The starting design is a nanobody that lies against a largely helical face of a YCII-related domain-containing protein from Streptomyces. Computation, not experiment, supplies every structure and binding outcome described here.

Target sequence: MRLVYVAMTCKAAKPVTDPEVVNSALRWADHEHGALEHARIHMSRTGACAVLFINSRAPADAQDYCRKLVIQALDGEPALAGWSLSECTPLPSL

Starting nanobody: EVQLVESGGGVVQPGGSLRLSCVASRINFSISVMAWYRQTPGNQRDWLATINRHGRPKYADSVKGRFTVSRDNAKNTVYLQMNSLRPEDTALYYCRDANSNYWGQGTLVTVSS

In silico complex, binder last:
Amino acid sequence: MRLVYVAMTCKAAKPVTDPEVVNSALRWADHEHGALEHARIHMSRTGACAVLFINSRAPADAQDYCRKLVIQALDGEPALAGWSLSECTPLPSL
Amino acid sequence: EVQLVESGGGVVQPGGSLRLSCVASRINFSISVMAWYRQTPGNQRDWLATINRHGRPKYADSVKGRFTVSRDNAKNTVYLQMNSLRPEDTALYYCRDANSNYWGQGTLVTVSS
Repeated sequence: MRLVYVAMTCKAAKPVTDPEVVNSALRWADHEHGALEHARIHMSRTGACAVLFINSRAPADAQDYCRKLVIQALDGEPALAGWSLSECTPLPSL
Repeated sequence: EVQLVESGGGVVQPGGSLRLSCVASRINFSISVMAWYRQTPGNQRDWLATINRHGRPKYADSVKGRFTVSRDNAKNTVYLQMNSLRPEDTALYYCRDANSNYWGQGTLVTVSS
């Protein structure tokens, strides 16, 4: 199991959205590979951060996969319009 | 616990149609990403279709144009309409709640000449 930390920010202060909206967007983006086992999501006033749990079905580098995953998720969810990926960092495996 | 119950499988001739249903319980269905997969003996589960909380679908190339995924949030149900069925569509069909990563037990579809 590979762990990747991601942070997402929105320049305009927006009401905090339900973390399940972020999870849903990530799951939508992960449709073909099904490589996202879990996402631990923390919401803030200006965005969200998450630890993404990536299984062996992900192609190639888990960090690269998560970067692409988050970009696609944000593009695919109207409720997250204006959000962008601000950090993507691999973590030690647990 | 989450439960996903598929139904609507059966035996059909090539060129025929079937409609599969998956009823979900104990999930927040209105926000869920629901998907259909199928599996033949000795193979991994193949992704077929996914539908997001807004009702927007995506399809695998192998089924695009023949299969239609839809959802009824009032009934906690996702559907797979399968048209122009072929013998290679014979499989055990599963629904999945991608948000929770739960799977149903599957419904068998047999397409035989």

Numbering runs sequentially along each chain and follows no antibody scheme. In the binder's CDR1 loop, Ile31 rests on target Glu20 and Val21, and Val33 on target Ser24, Arg27 and Trp28. Framework Trp47 covers target His31 and Glu32. In CDR2, Thr50, Asn52 and Lys58 gather around target Trp28, while Arg53 and His54 bond to target Glu77. In CDR3, the Ala98 backbone hydrogen-bonds to target Arg27, and Asn99 to target Ser24.

The first candidate changes serine 32 to asparagine in CDR1 and alanine 98 to leucine in CDR3. Under these substitutions, predicted affinity moves upward. Ser32 had no steady contact, whereas Asn32 grazes target Glu20 and Ser24. Leu98 keeps the backbone hydrogen bond to target Arg27, and binder Arg96 no longer sits near that like charge. Less repulsion may help, but neither substitution can be credited alone. Both are carried forward.

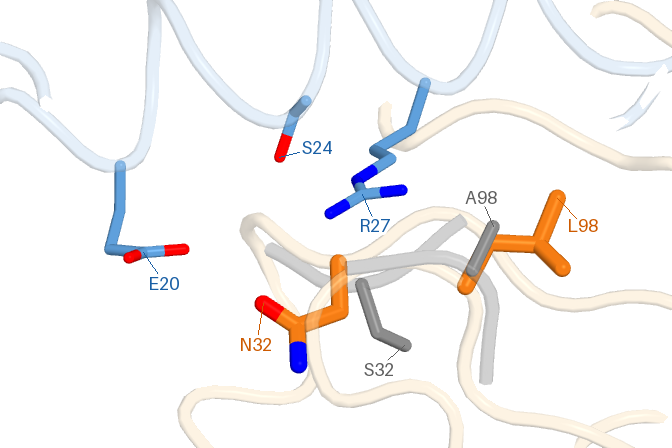
Serine 32 to asparagine and alanine 98 to leucine near target Glu20, Ser24 and Arg27, with old side chains gray, new ones orange and target residues blue. Here and below, any dashes link polar atoms that lie close in one sampled model; the text follows the consensus of the predictions, so the two can differ.

When asparagine 99 to glycine and asparagine 101 to leucine are introduced in CDR3, the modelled complex is far weaker than the best design so far. Asn99 hydrogen-bonded to target Glu20 and Ser24, and Asn101 brushed target Arg27 and Glu37. Neither new side chain can hydrogen-bond, which may be the cost, but no reliable arrangement emerges to show it.

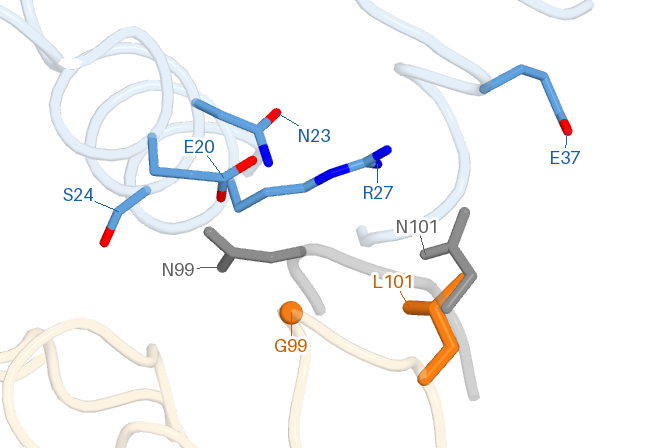
Asparagine 99 to glycine and asparagine 101 to leucine, with target Glu20, Asn23, Ser24, Arg27 and Glu37.

With threonine 50 to valine in CDR2 and asparagine 99 to serine, the binder is predicted to hold the target much less tightly. Val50 packs on target Trp28 and His31 as threonine did. The shorter Ser99 loses the bonds to target Glu20 and Ser24 and only skims the helix, and binder Val33 slips off target Arg27. The lost bonds are a plausible cause, though valine may contribute.

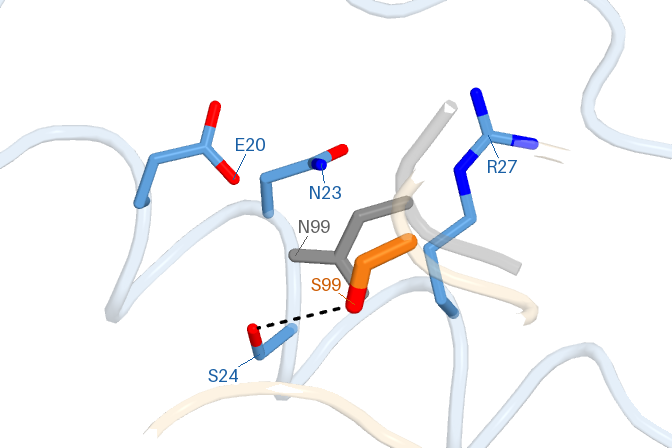
Asparagine 99 to serine, with target Glu20, Asn23, Ser24 and Arg27.

In silico, lysine 58 to aspartate in CDR2 should raise affinity. Asp58 keeps the packing on target Trp28 and His31 and adds a hydrogen bond to His31. Binder Leu98 now also reaches His31, while Asn99 gives up its bond to target Ser24. The gains at the histidine seem to outweigh placing a negative charge near target Glu32. Asp58 joins the best design so far.

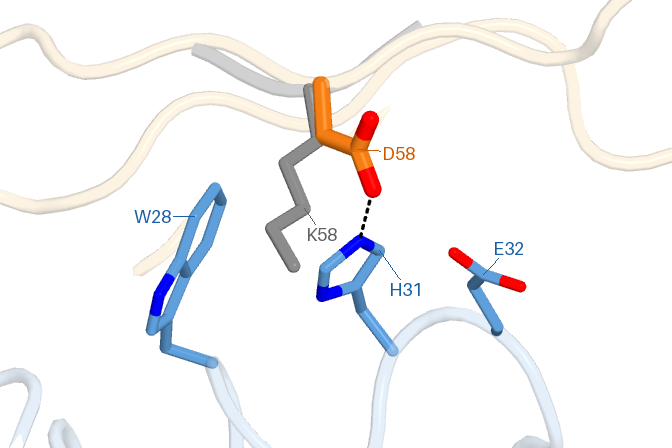
Lysine 58 to aspartate, with target Trp28, His31 and Glu32.

The computed affinity conferred by asparagine 99 to arginine trails that of the best design so far by a wide margin. Asn99 was bonding to target Glu20 and, through its backbone, to target Asn23. Arginine could in principle pair with the glutamate, yet the complex takes no dependable shape. Its length, or its charge near target Arg27, may be at fault.

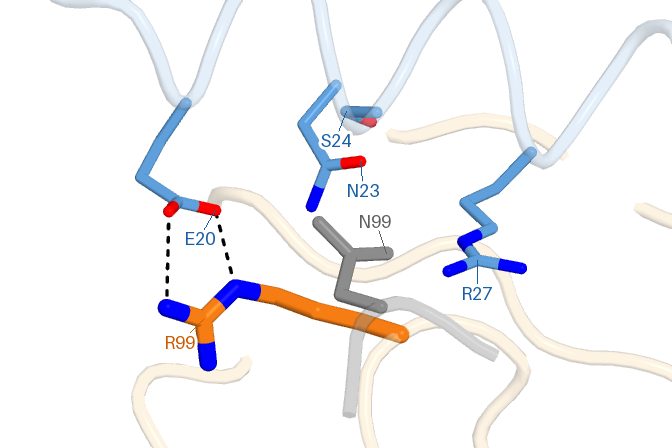
Asparagine 99 to arginine, with target Glu20, Asn23, Ser24 and Arg27.

With aspartate 58 to asparagine and leucine 98 to phenylalanine, the binder may well bind far less avidly, according to the model. Both original residues touched target His31, and Leu98 also lay against target Arg27. No trustworthy placement is found, so the loss of charge cannot be separated from the added bulk.

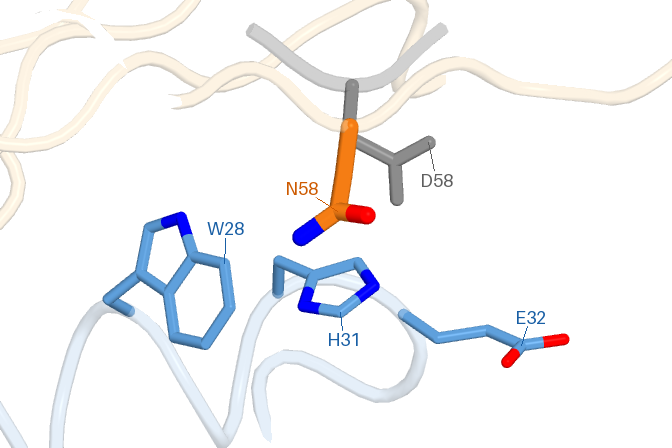
Aspartate 58 to asparagine, with target Trp28, His31 and Glu32.

Under asparagine 99 to tyrosine, predicted affinity falls steeply. The binder finds no convincing position on the target. A large ring probably cannot fit where the compact amide bonded to target Glu20.

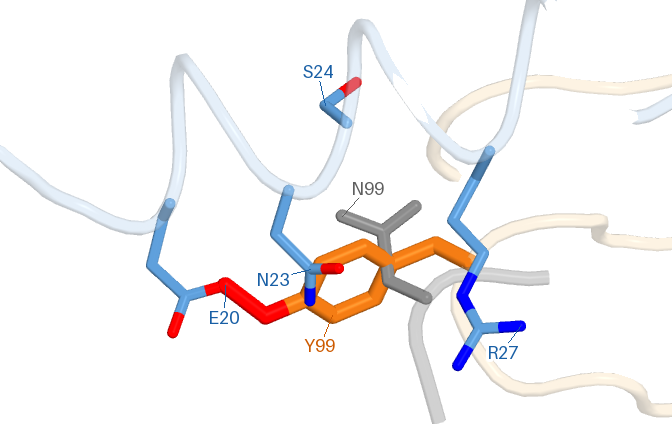
Asparagine 99 to tyrosine, with target Glu20, Asn23, Ser24 and Arg27.

When valine 33 to glutamate is introduced in CDR1, the computed complex is much weaker. Val33 nestled against target Ser24, Arg27 and Trp28, and the variant has no reliable binding geometry. Despite the nearby arginine, a longer, charged side chain seems ill suited to this tightly packed spot.

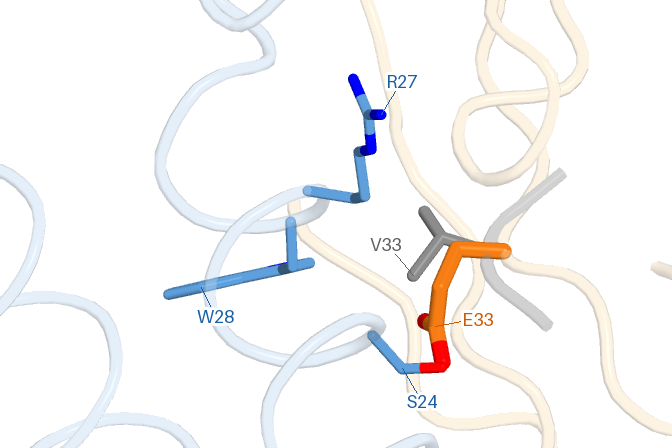
Valine 33 to glutamate, with target Ser24, Arg27 and Trp28.

With aspartate 58 to glutamate, the modelled binder appears to grip far less tightly. Glu58 still packs on target Trp28 and His31 but makes no hydrogen bond to the histidine. Binder Leu98 leaves His31 and Val33 leaves target Arg27, although Asn99 gains contact with target Ser24. The charge is unchanged, so the extra methylene probably spoils the geometry.

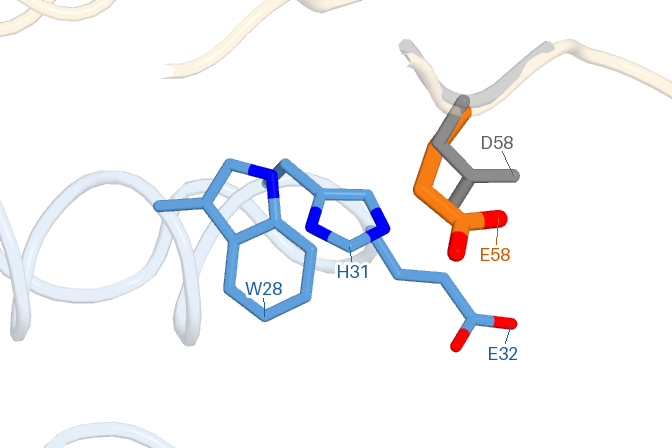
Aspartate 58 to glutamate, with target Trp28, His31 and Glu32.

In silico, valine 33 to phenylalanine with leucine 98 to alanine should lower affinity sharply. Both original side chains packed on target Arg27, with Val33 also on Trp28 and Leu98 on His31. The variant yields no credible complex. Crowding at one site and a gap at the other are both possible reasons.

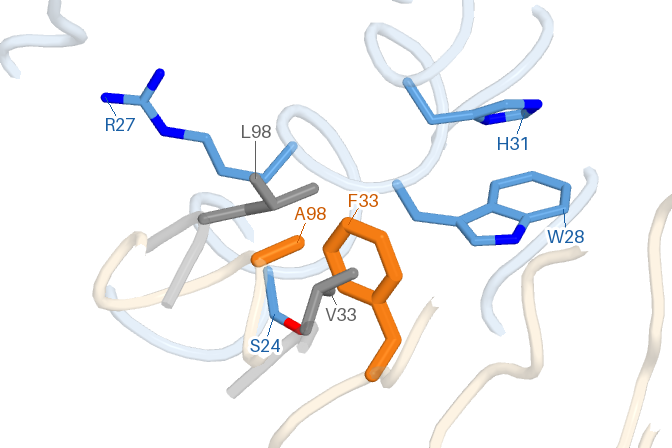
Valine 33 to phenylalanine and leucine 98 to alanine, with target Ser24, Arg27, Trp28 and His31.

The predicted affinity conferred by valine 33 to serine and asparagine 101 to aspartate trails that of the best design so far. Ser33 replaces valine's packing with hydrogen bonds to target Ser24. Asp101 trades a bond to the backbone of target Glu37 for a salt bridge with target Arg27. Binder Asn52 and Arg56 gain bonds too, to target Gly76 and to Trp28 and Asp75 respectively, while Leu98 loses target His31. Polar bonds must compete with water, and here they apparently fail to repay the lost contacts.

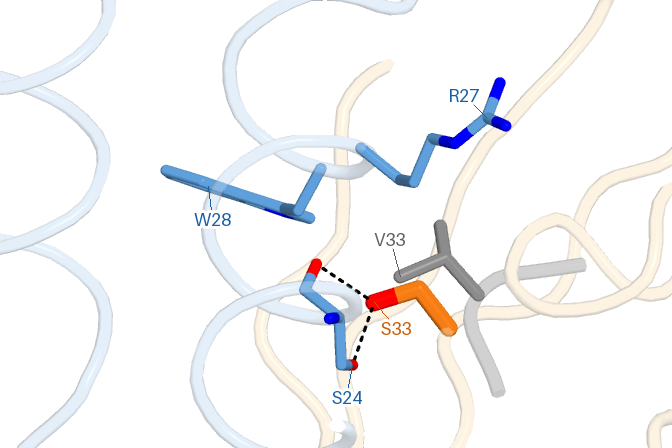
Valine 33 to serine, with target Ser24, Arg27 and Trp28.

With histidine 54 to arginine in CDR2, the model suggests the binder may well bind less avidly. His54 hydrogen-bonded to target Glu77 and packed on both it and Pro78. Arg54 forms a salt bridge with Glu77 but packs only on Pro78. Binder Arg53 already pairs with that glutamate, so a second positive charge may be worth less than the ring's fit.

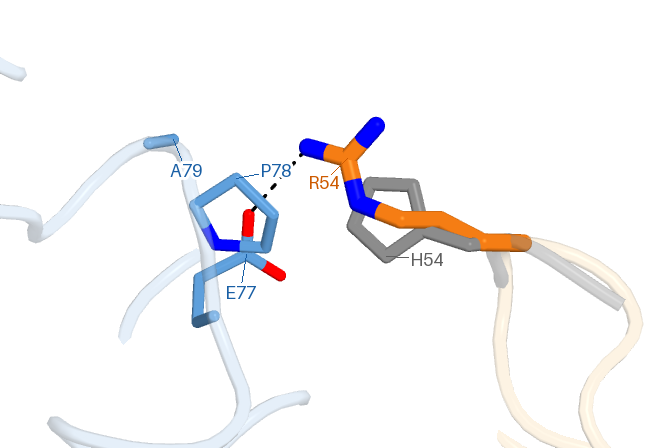
Histidine 54 to arginine, with target Glu77, Pro78 and Ala79.

Under asparagine 99 to serine, this time alone, computed affinity moves downward. Ser99 retains the backbone bond to target Asn23 but loses the bond to target Glu20, and binder Asn101 lets go of the target Glu37 backbone. Serine is presumably too short. Taken with arginine and tyrosine, this suggests that the site needs asparagine's particular size and polarity.

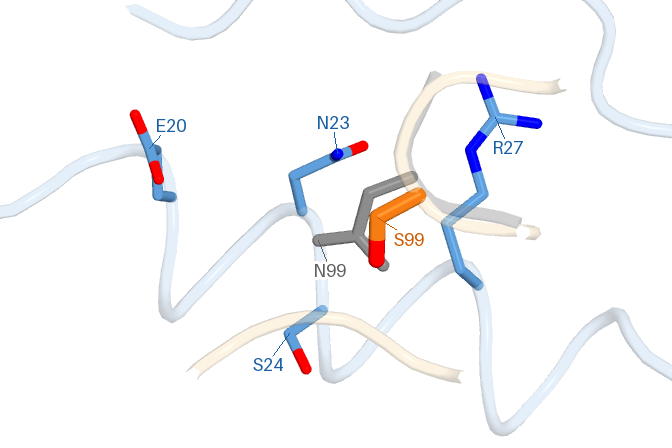
Asparagine 99 to serine, with target Glu20, Asn23, Ser24 and Arg27.

When threonine 50 to valine and asparagine 52 to histidine are introduced in CDR2, the predicted complex is weaker. Val50 stays on target Trp28 and His31. His52 keeps asparagine's contact with Trp28 and adds a bond to the target Gly76 backbone, and binder Asn99 regains its bond to target Ser24. These contacts do not explain the decline.

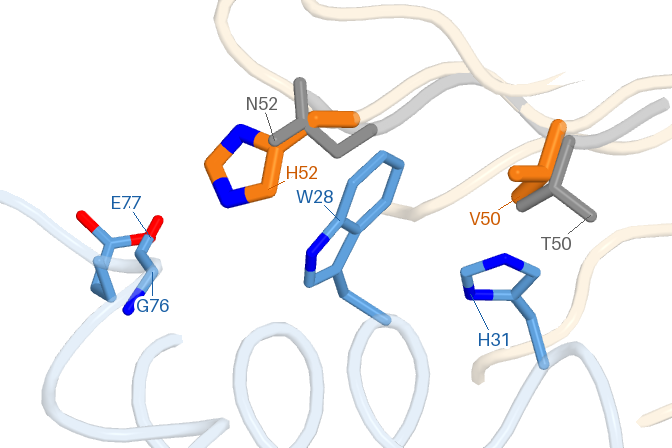
Threonine 50 to valine and asparagine 52 to histidine, with target Trp28, His31, Gly76 and Glu77.

With threonine 50 to alanine, the modelled binder appears to bind more tightly. Ala50 touches target Trp28 and His31 just as threonine did, so the contacts offer no direct explanation. A smaller, unbranched side chain may let the two rings settle closer, which would fit the declines in both candidates carrying valine here. Ala50 is carried forward.

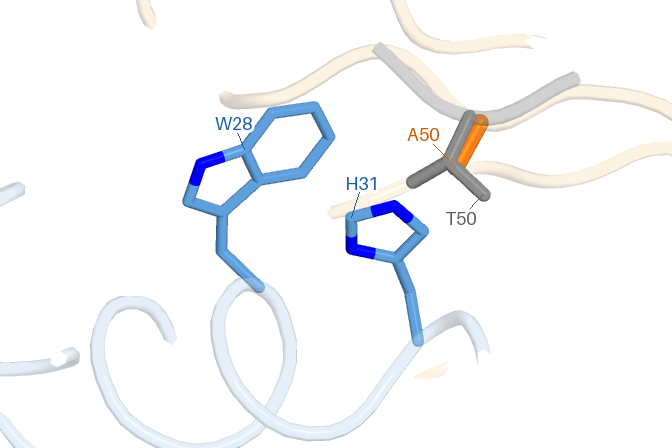
Threonine 50 to alanine, with target Trp28 and His31.

In silico, asparagine 52 to phenylalanine should lower affinity greatly. Asn52 packed on target Trp28, and although a ring might stack there, no well-defined complex results. The space is probably too narrow.

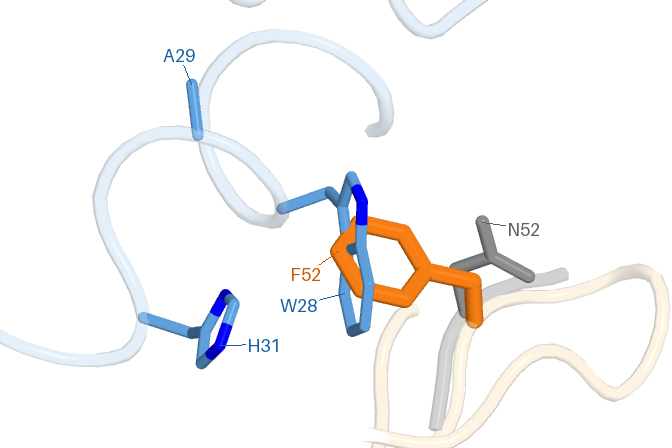
Asparagine 52 to phenylalanine, laid onto the earlier design's pose, with target Trp28, Ala29 and His31.

The expected affinity conferred by asparagine 52 to aspartate roughly equals that of the best design so far. Asp52 packs on target Trp28 as before, and binder Arg56 gains a bond to the target Gly76 backbone. The two side chains are nearly the same shape, suggesting that size matters more than charge here. Asn52 stays.

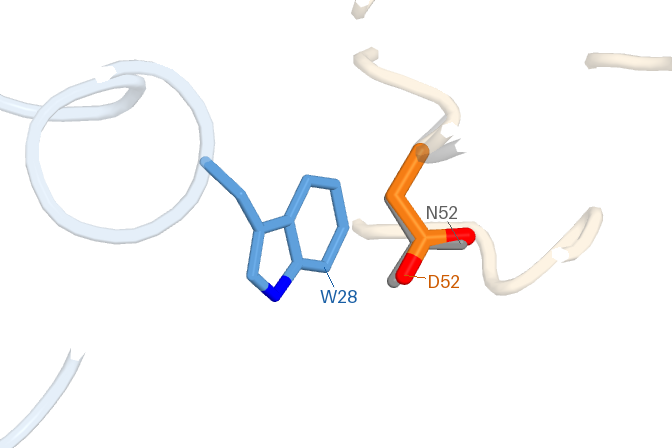
Asparagine 52 to aspartate, with target Trp28.

With aspartate 58 to lysine, restoring the starting residue, the binder is predicted to bind far less avidly. Lys58 packs on target Trp28 and His31 but lacks the hydrogen bond to His31, and binder Ile31 loses contact with target Val21. Removing the like charge near target Glu32 does not compensate, again pointing to the value of aspartate's bond.

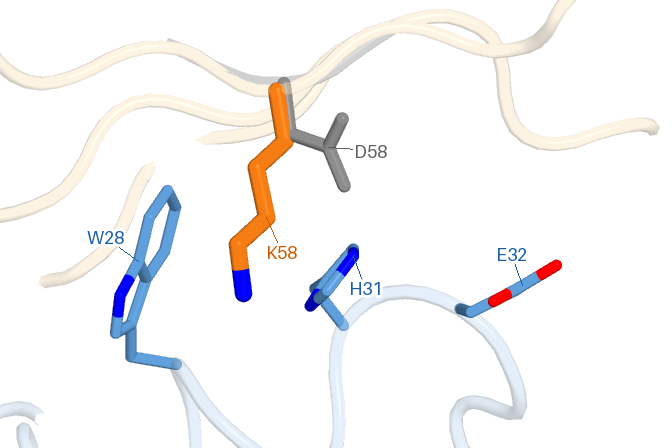
Aspartate 58 to lysine, with target Trp28, His31 and Glu32.

The best design overall carries serine 32 to asparagine, threonine 50 to alanine, lysine 58 to aspartate and alanine 98 to leucine. It is predicted to bind far better than the start, and its interface is modelled with confidence.

Final nanobody: EVQLVESGGGVVQPGGSLRLSCVASRINFSINVMAWYRQTPGNQRDWLAAINRHGRPDYADSVKGRFTVSRDNAKNTVYLQMNSLRPEDTALYYCRDLNSNYWGQGTLVTVSS

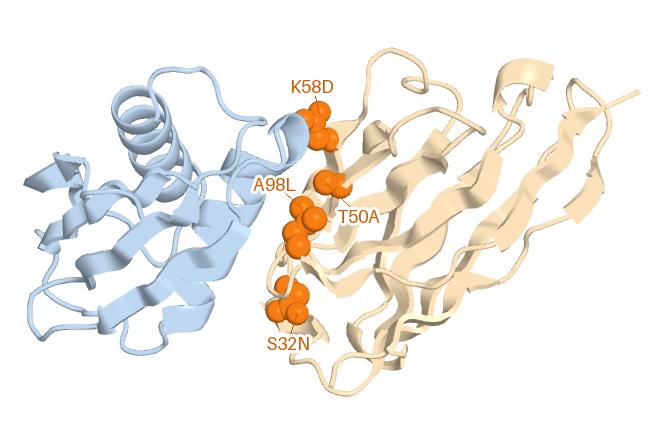
The whole final complex, with the target pale blue, the binder pale orange and the side chains that differ from the start as orange spheres.

The predictions favor a binder that fits closely around target Arg27, Trp28 and His31. They prefer compact side chains against Trp28: valine at binder position 33, alanine at 50, and asparagine or aspartate at 52. Target His31 is best met by a hydrogen bond from Asp58, with Leu98 packing alongside, although leucine's benefit is never separated from that of Asn32. At the edges, they favor Asn99 bonding to target Glu20 and Asn23, and His54 against target Glu77 and Pro78. Binder Ile31, Trp47 and Arg53 also carry contacts but remain untested.

The predictions argue against bulky rings at binder positions 52 and 99, glutamate at 33, longer side chains at 58, and arginine at 54 or 99. On this surface, the right size and a well-placed hydrogen bond appear to count for more than an added complementary charge.